The target is a dynein light chain from Streptophyta.

Target sequence: MATSSSEMQSPVMAMPTMDREAFLKMAKYPLVKHSDMVEEVRLEAVEMVITAIEKHGTNYELGARNIKDIMDKKFGGPWHCVIGEYFAFHITHEVKTFLYMFASGCHAIILWKG

Starting binder: MNEELLEELLELVRELEEEGFEVRIKAIRPKPSSPERGTYTVPGPGVDPELFDKIVEVLDELVAEDDDDDDEEPITYIFIRRRRR

This is the structural model for those sequences.
């Protein structure tokens, strides 16, 4: 049992906290804003998105590429993915392939087949 | 090819950039097979909806005047986000 607490740095309150309870609740659960995917595909895609964000953190380009590559392999491509904090967008997509969701509080993710 | 439409698009993009936004636009031509398609649009915080709509309109017009392939509607991707710093 080797625990060291000698240099605890806690930027716990560095985030905007206007509504901290709502923010923490959103960060605990992913939030699908809109999707026309069938349920099985949607649940799988959401899981992949969450995993990629946890693995790559703020490397949004690598996370998005990882999600795209997995989706291309599992479902046939070409898939497209964008991860960012907040953005406006306009896309055309193949029906039943669109997912717009939030994760980790402020990551907005769109995933679609073009 | 259509320099007037391109100049108009760039000017509209410049207006958003002066307001503190980052703009990315990609246009991809679909393959000849054409499954049913949907469109989804999300206005961003602080983005002028009339300006956003105009950018979409100009881009669609610019792509339609390209006579590479007139069998399929072009696929347009527009992403606008507020610059954080």
């Amino acid at each position: 049992m080797a625990t060291s607490s000698s240099e605890m740095q806690s930027p716990v309150m560095a985030m905007p906290t206007m509504d901290r309870e709502a923010f923490l609740k959103m960060a605990k659960y992913p939030l699908v804003k809109h999707s026309d995917m069938v349920e099985e595909v949607r649940l799988e895609a959401v899981e992949m998105v969450i995993t990629a964000i946890e693995k790559h953190g703020t490397n949004y380009e690598l996370g998005a590429r990882n999600i795209k590559d997995i989706m291309d392999k599992k479902f046939g491509g070409p898939w497209h993915c964008v991860i960012g904090e907040y953005f406006a967008f306009h896309i055309t997509h193949e029906v039943k392939t669109f997912l717009y969701m939030f994760a980790s509080g402020c990551h907005a993710i769109i995933l679609w087949k073009g | 090819m259509n320099e007037e439409l391109l100049e108009e698009l760039l000017e509209l993009v410049r207006e958003l950039e002066e307001e503190g936004f980052e703009v990315r636009i990609k246009a991809i031509r679909p393959k000849p097979s054409s499954p049913e398609r949907g469109t989804y649009t999300v206005p961003g915080p602080g983005v002028d909806p009339e300006l956003f709509d105009k950018i979409v309109e100009v881009l669609d017009e610019l792509v339609a005047e390209d006579d590479d392939d007139d069998d399929e509607e072009p696929i347009t991707y527009i992403f606008i986000r507020r610059r954080r710093r």

All structures and binding outcomes here are computer predictions, with nothing measured experimentally.

## Design 1

The starting binder, our first parent, receives R37E, Y40M, I75L and F79V. Binder R37 rests against target H93, Y40 against H34, F89 and F98, and I75 against G114, while F79 sits among target V82, F87, F89, I91, I110 and W112.

Predicted binding is weaker. The binder shifts, V79 retains only target F87, M40 loses F89, and E37 and L75 merely graze the surface. Shrinking F79 plausibly leaves a hydrophobic pocket underfilled, though any of the substitutions could contribute.

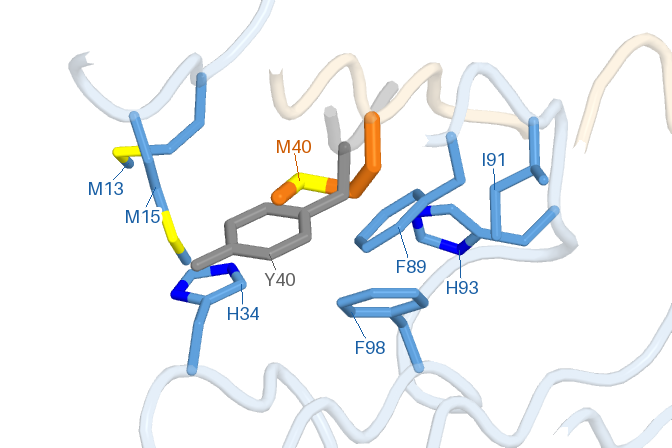
Y40M near target H34, F89 and F98, with the old binder overlaid on the new pose (old side chain gray, new orange, target residues blue). In every panel, a dashed line is a polar contact in that particular model; only those that persist from model to model count as bonds in the text.

## Design 2

Next come P35K, R37E, F52I and I80L. Binder P35 touches target E94, R37 touches H93 and F52 touches F89, while I80 forms a backbone hydrogen bond with target A88.

Predicted affinity falls sharply. The binder cannot be placed reliably, so there are no contacts to explain the loss. R37E appears in both designs so far, but never alone.

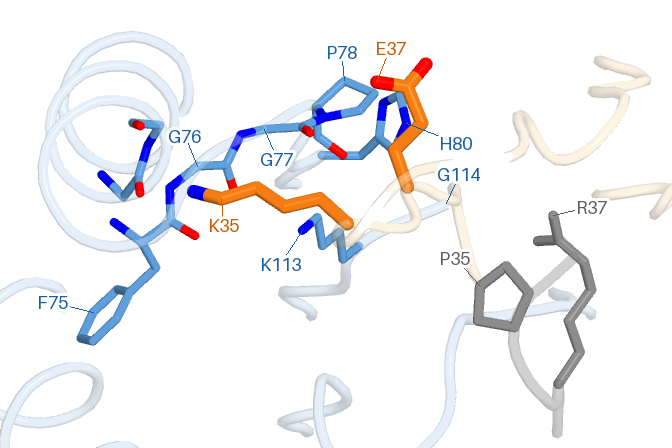
R37E and P35K, overlaid on the earlier pose, near target P78, H80, K113 and G114.

## Design 3

F52Y adds a hydroxyl to the helical binder residue that leans on target F89.

This is expected to reduce affinity. Y52 now lies against target A88 and hydrogen bonds to the backbone of F89. The new bond apparently does not repay the lost ring contact and the cost of taking a hydroxyl out of water.

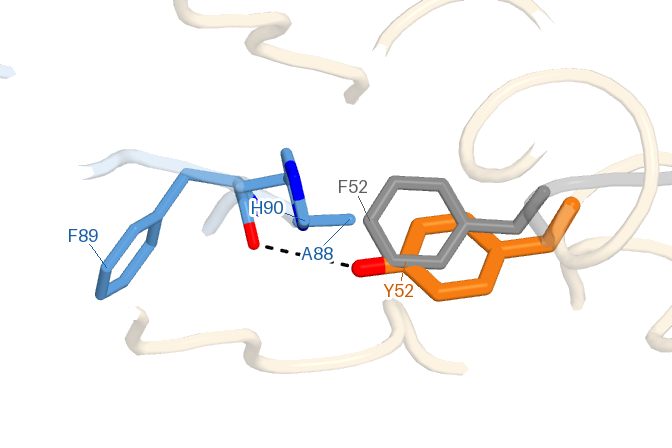
F52Y with target A88, F89 and H90, the old binder overlaid on the new pose.

## Design 4

G38E is paired with R84P. Binder G38 makes a backbone hydrogen bond with target H93, and R84 has no lasting partner.

Predicted affinity is essentially unchanged, and the parent stays. E38 keeps the backbone bond and reaches target V95, but also approaches the negatively charged target D36. Added contact and repulsion may cancel.

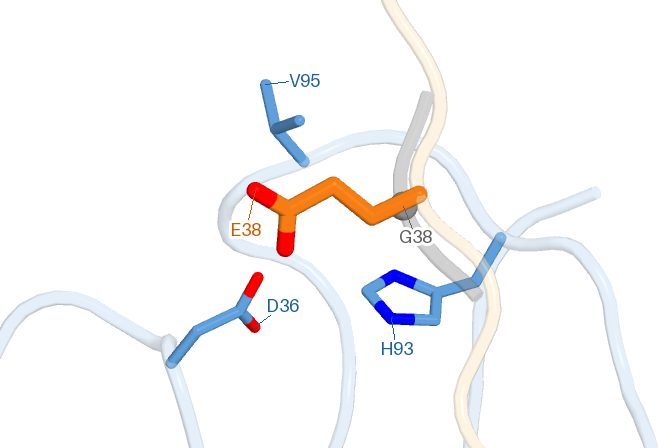
G38E beside target D36, H93 and V95.

## Design 5

Y77W replaces a binder tyrosine that hydrogen bonds to target H80 and W112 and lies against I91 and W112.

The design is predicted to bind more tightly and becomes the parent. W77 contacts target H80, I91 and W112 and hydrogen bonds to the backbone of T92, although binder I75 loses target G114. The broader indole probably covers this partly aromatic site better while still offering a hydrogen bond donor.

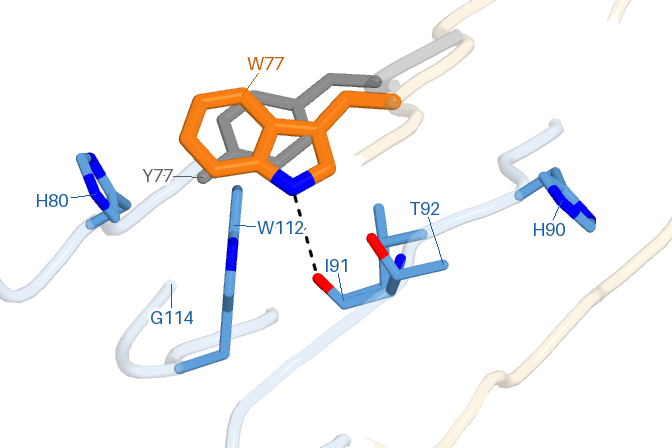
Y77W among target H80, I91, T92 and W112.

## Design 6

P43I and W77K alter a binder proline that only brushes target A88 and the tryptophan lying against target H80, I91 and W112.

Predicted binding is far weaker, and no dependable complex emerges. A flexible, charged lysine seems a poor replacement for the indole, but P43I may share responsibility.

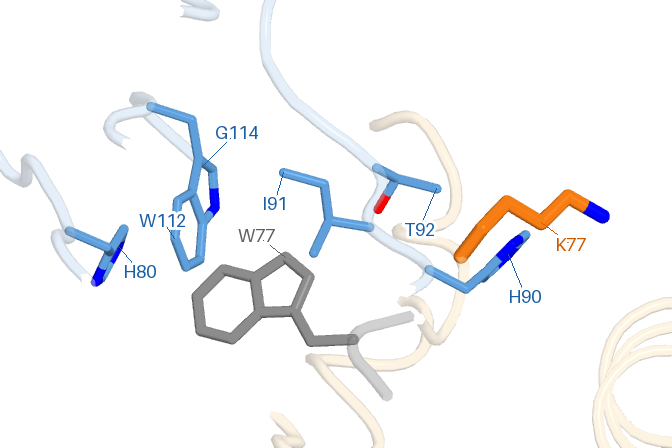
W77K, overlaid on the earlier pose, near target H80, I91 and W112.

## Design 7

Y40I removes a binder ring that contacts target H34, F89, F98 and Y100, at a position whose backbone pairs with target I91.

Predicted affinity holds level, so the parent is retained. I40 keeps the backbone bond and touches target H34, I91 and F98. A branched hydrophobe evidently serves about as well as tyrosine here.

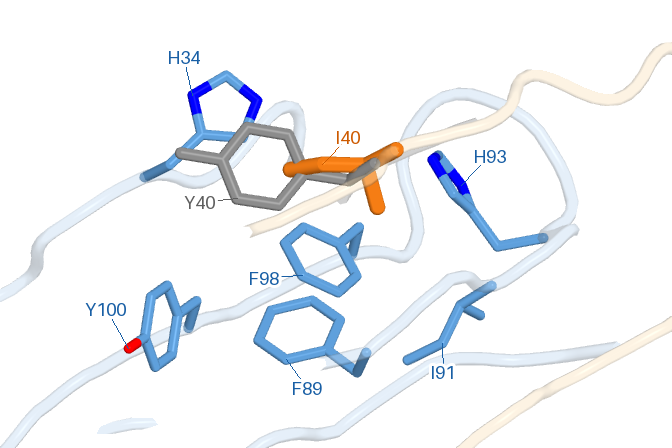
Y40I among target H34, F89, I91, F98 and Y100.

## Design 8

This design combines R37Y, T39S, G44I and T76V. Binder R37 touches target H93, T39 touches H90, G44 skims F87 and A88, and T76 hydrogen bonds through its backbone to target T92.

Predicted affinity rises, and all four substitutions enter the parent. Y37 spreads over target T92, H93 and E94, I44 meets Y86 and A88, and V76 adds H90 while keeping its backbone bonds. S39 makes only glancing contact. More buried nonpolar surface is a likely explanation, though no single substitution can be credited.

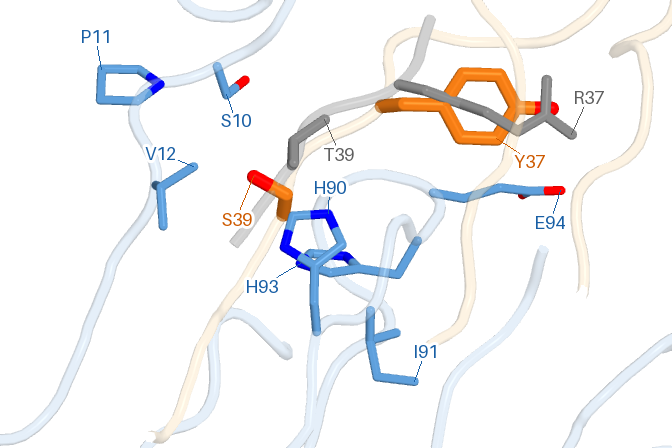
R37Y and T39S near target H90, H93 and E94, the old binder overlaid on the new pose.

## Design 9

The substitutions are Y37R, V42E, P74A and F79L. Binder Y37 covers target T92 to E94, V42 pairs with the F89 backbone and touches F89 and Y100, P74 grazes T92, and F79 fills the pocket around target V82, I91 and W112.

The result is predicted to bind much more weakly. E42 gains a salt bridge with target K33, but R37 keeps only H93 and L79 only V82 and F87. The binder moves, and its W77 loses target H80 and the bond to T92. As in design 1, a smaller residue at 79 accompanies a displaced binder, suggesting that the ring helps seat it.

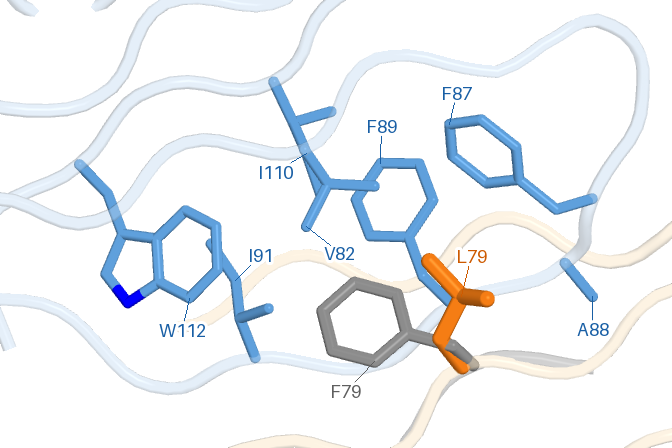
F79L among target V82, F87, F89, I91 and W112.

## Design 10

G38E returns, now with R82P. Binder G38 is backbone bonded to target H93, while binder R82 lies in a strand without a persistent target contact.

Predicted affinity is lower. E38 again sits by target V95 and D36, and binder P82 touches target Y86. Since G38E was tolerated in design 4, the proline is suspect, as it lacks the backbone NH a strand normally uses. The parent has also changed since then, however.

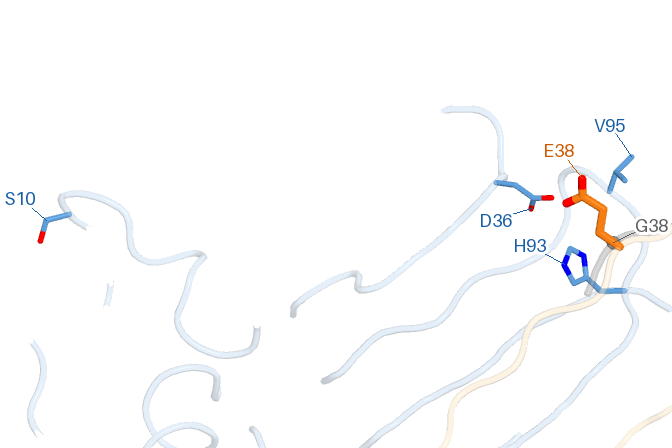
G38E near target S10, D36, H93 and V95.

## Design 11

Here we have P35S, A64D, D68V and R84Q. Binder P35 touches target E94 and R84 now forms a salt bridge with target E85, whereas A64 and D68 do not engage the target.

The set is expected to reduce affinity. S35 still touches target E94, but Q84 loses the salt bridge. That may be the cost, although effects on the binder's own fold cannot be excluded.

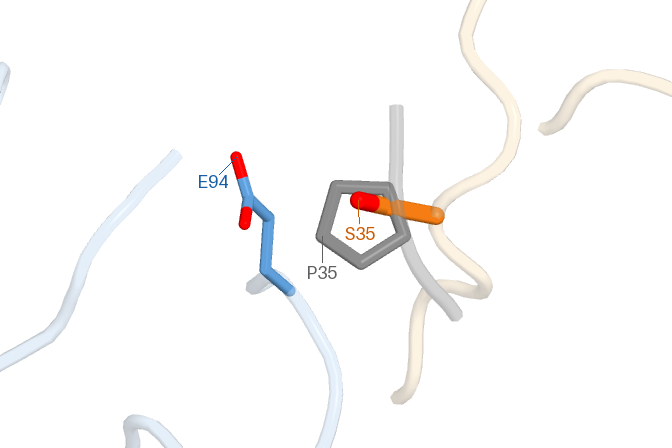
P35S beside target E94, the old binder overlaid on the new pose.

## Design 12

Y40F, E57V, V76E and I78L arrive together. Binder Y40 contacts target H34, F89, F98 and Y100, and E57 has no regular partner. V76 and I78 both lean on target H90, with backbone bonds to T92 and H90 respectively.

Predicted binding weakens. F40 loses target Y100, L78 keeps its contacts, and E76 loses both its backbone bonds and its firm contact with H90. Position 40 has already tolerated losing Y100, so a charge disturbing the strand pairing at 76 seems the likelier cause.

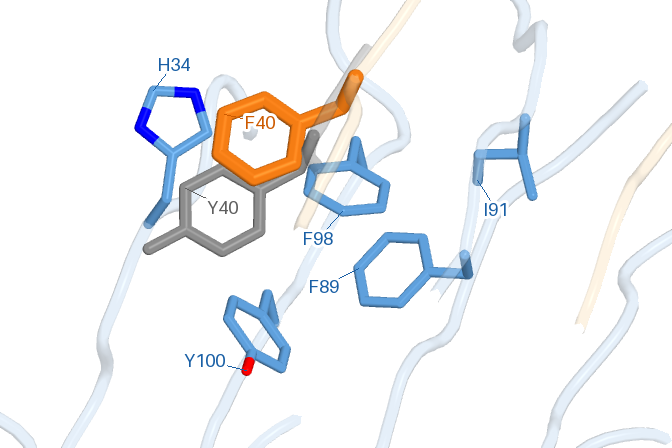
Y40F among target H34, F89, F98 and Y100, the old binder overlaid on the new pose.

## Design 13

This design carries S39D, V56A, D70E and I80R. Binder S39 lightly touches target H90 to H93, V56 rests on H90, I80 pairs with the A88 backbone, and D70 makes no stable contact.

Predicted affinity drops steeply, and the binder's position is too uncertain to interpret. New charges on both interface strands could be responsible, as could trimming V56.

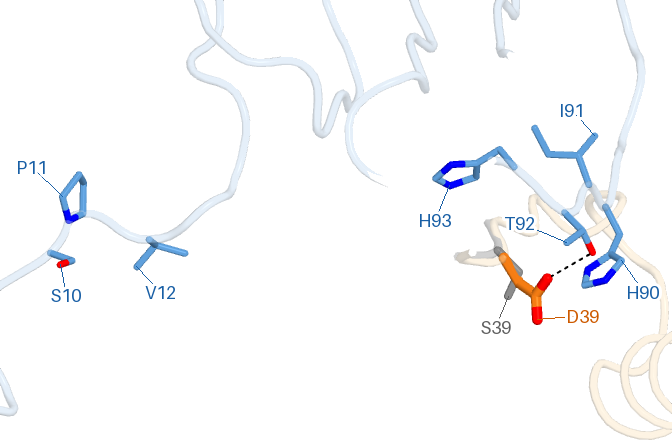
S39D near target H90, I91, T92 and H93.

## Design 14

The substitutions are P35R, Y37R, Y40I and I75V. Binder P35 touches target E94, Y37 covers T92 to E94, Y40 sits among H34, F89, F98 and Y100, and I75 skims T92 and G114.

Together they are expected to enhance affinity, giving a new parent. R37 contacts target H93 and E94 and hydrogen bonds to the backbone of G114, while R35 just reaches E94. I40 meets target I91 and F98, and V75 settles on T92, though binder V76 loses its backbone bonds. The arginines may suit target E94 and the nearby chain end, but their effect is not isolated.

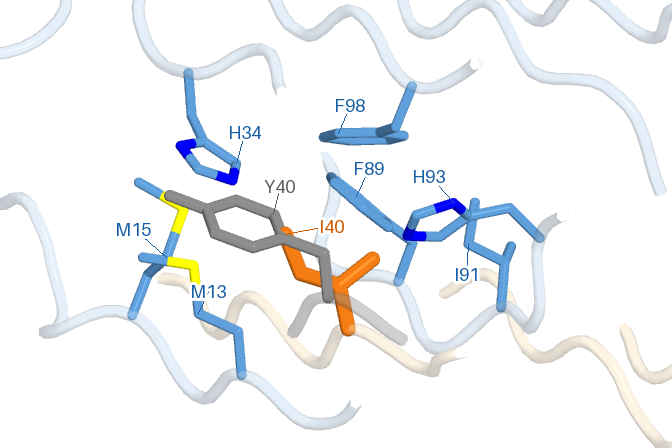
Y40I near target H34, F89, I91 and F98.

## Design 15

V42E is combined with F79I. Binder V42 lies against target F89 and Y100, and F79 against V82, F89, I91, I110 and W112.

Predicted binding is much weaker. E42 preserves the valine's contacts, but I79 reaches only target V82 and I91, and binder W77 loses its bond to target T92. An underfilled pocket would fit all three aliphatic replacements of F79, although V42E also accompanied the large loss in design 9.

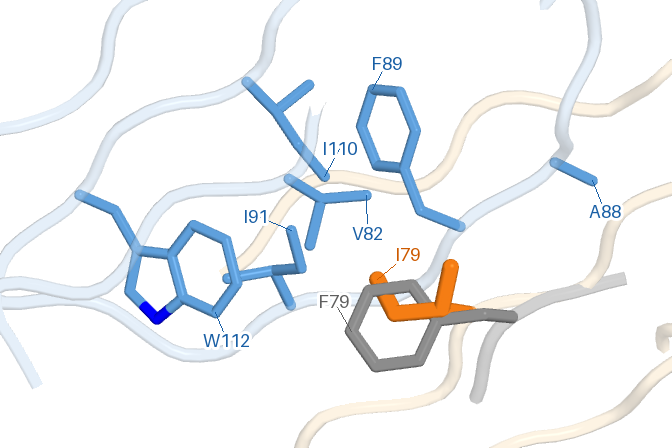
F79I among target V82, F89, I91, I110 and W112.

## Design 16

G38E is now paired with R85Q. Binder G38 still pairs with the target H93 backbone, and the terminal R85 has no consistent contact.

Predicted affinity stays about the same, and neither substitution is kept. E38 once more touches target V95 near D36. Glutamate here seems tolerated without offering a net gain.

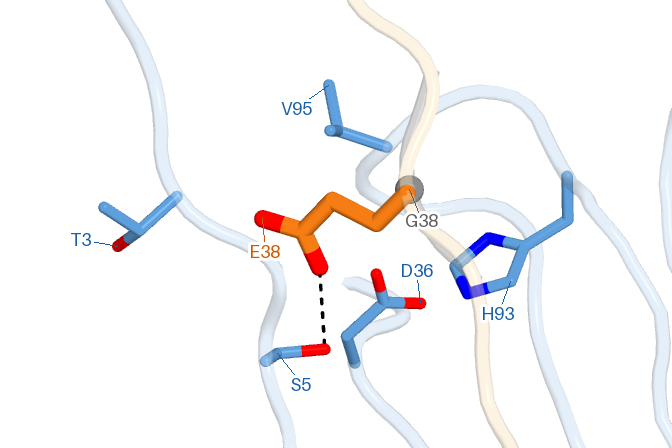
G38E with target D36, H93 and V95, the old binder overlaid on the new pose.

## Design 17

This design joins V42E with L59A. Binder V42 touches target F89 and Y100 and pairs with the F89 backbone, while the helical L59 does not engage the target.

Predicted affinity is higher, and this becomes the parent. E42 retains the same contacts. Elsewhere, binder K31 gains target P78, I40 gains F89 and I80 gains A88, while I78 loses side-chain contact with H90. These small adjustments do not reveal which substitution helps. Glutamate at 42 is acceptable, though, which points to F79 replacement as the main problem in designs 9 and 15.

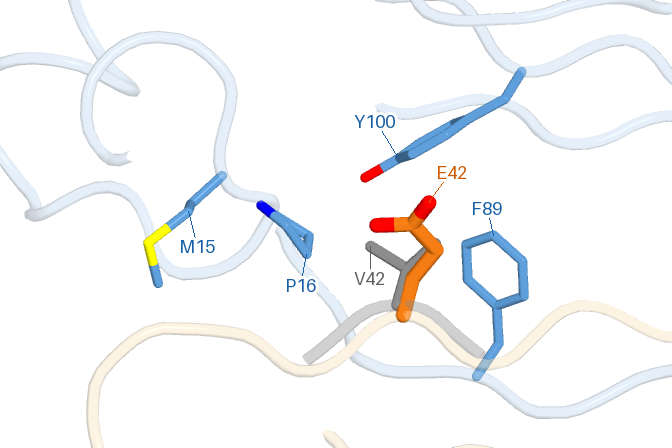
V42E near target M15, P16, F89 and Y100.

## Design 18

V75M lengthens the binder side chain resting on target T92.

Predicted binding is comparable, so valine stays. M75 touches the same threonine, and its extra length appears to find nothing more to grip.

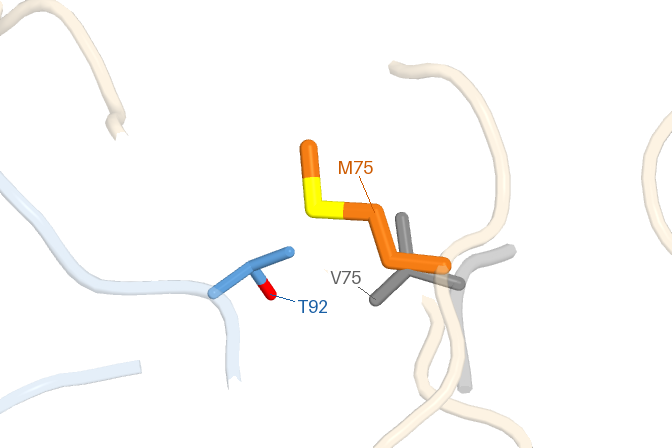
V75M beside target T92.

## Design 19

Here the substitutions are I44L, V75L, W77Q and R84Y. Binder I44 covers target Y86 to A88, V75 touches T92, and R84 pairs with E85. Binder W77 contacts target H80, I91, W112 and G114 and hydrogen bonds to T92.

Predicted affinity is far lower. Both leucines preserve their predecessors' contacts, but Y84 loses the salt bridge. Q77 still hydrogen bonds to target T92, yet otherwise touches only I91. Taken with design 6, this suggests that the indole's broad surface matters more than its hydrogen bond.

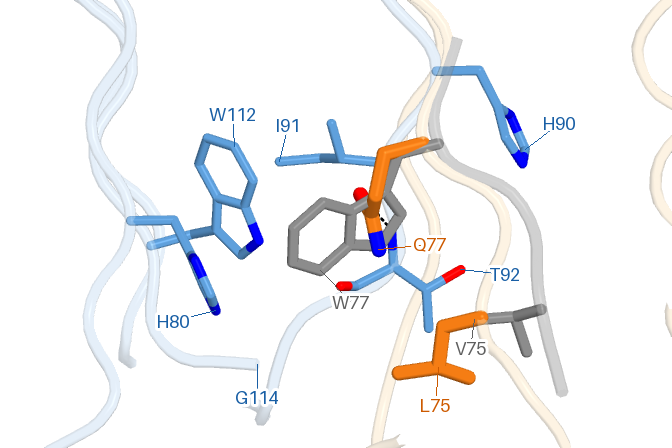
W77Q and V75L near target H80, I91, T92 and W112.

## What the target wants

Design 17 is the best overall and is predicted to bind far more tightly than the start. It carries P35R, T39S, Y40I, V42E, G44I, L59A, I75V, T76V and Y77W, with R37 restored.

Final binder: MNEELLEELLELVRELEEEGFEVRIKAIRPKPSSRERGSITEPIPGVDPELFDKIVEVADELVAEDDDDDDEEPVVWIFIRRRRR

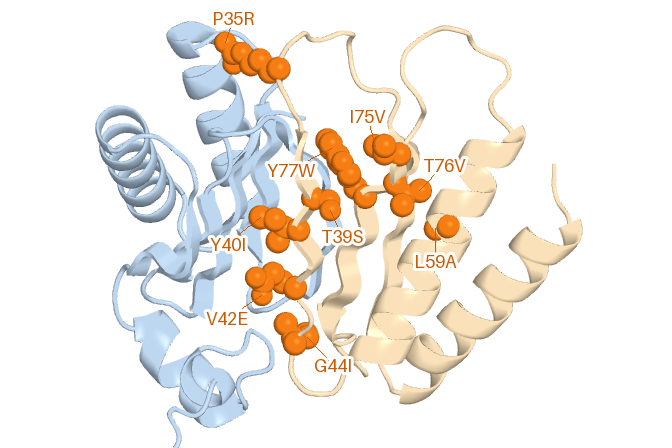
The final complex, with the target pale blue, the binder pale orange and side chains that differ from the start as orange spheres.

The predictions favor two binder strands hydrogen bonded along target A88 to H93, through the backbones of binder residues 38, 40 and 42 on one and 78 and 80 on the other. Large aromatics appear to anchor this arrangement: W77 against target H80, I91 and W112, and F79 among V82, F89, I91 and W112. Binder position 52 prefers phenylalanine to tyrosine, and position 40 accepts isoleucine or tyrosine beside target F89 and F98.

Support for the periphery comes from combined substitutions and is less certain. It favors a hydrophobe at binder 44 over target Y86 to A88, arginines at 35 and 37 near target E94, and R84 opposite target E85. Glutamate is tolerated at binder 38 and 42, and valine or methionine serves at 75.

Above all, the predictions argue against smaller or nonaromatic residues at binder 77 and 79. More tentatively, they disfavor acidic residues at 37, 39 and 76, arginine at 80 and proline at 82.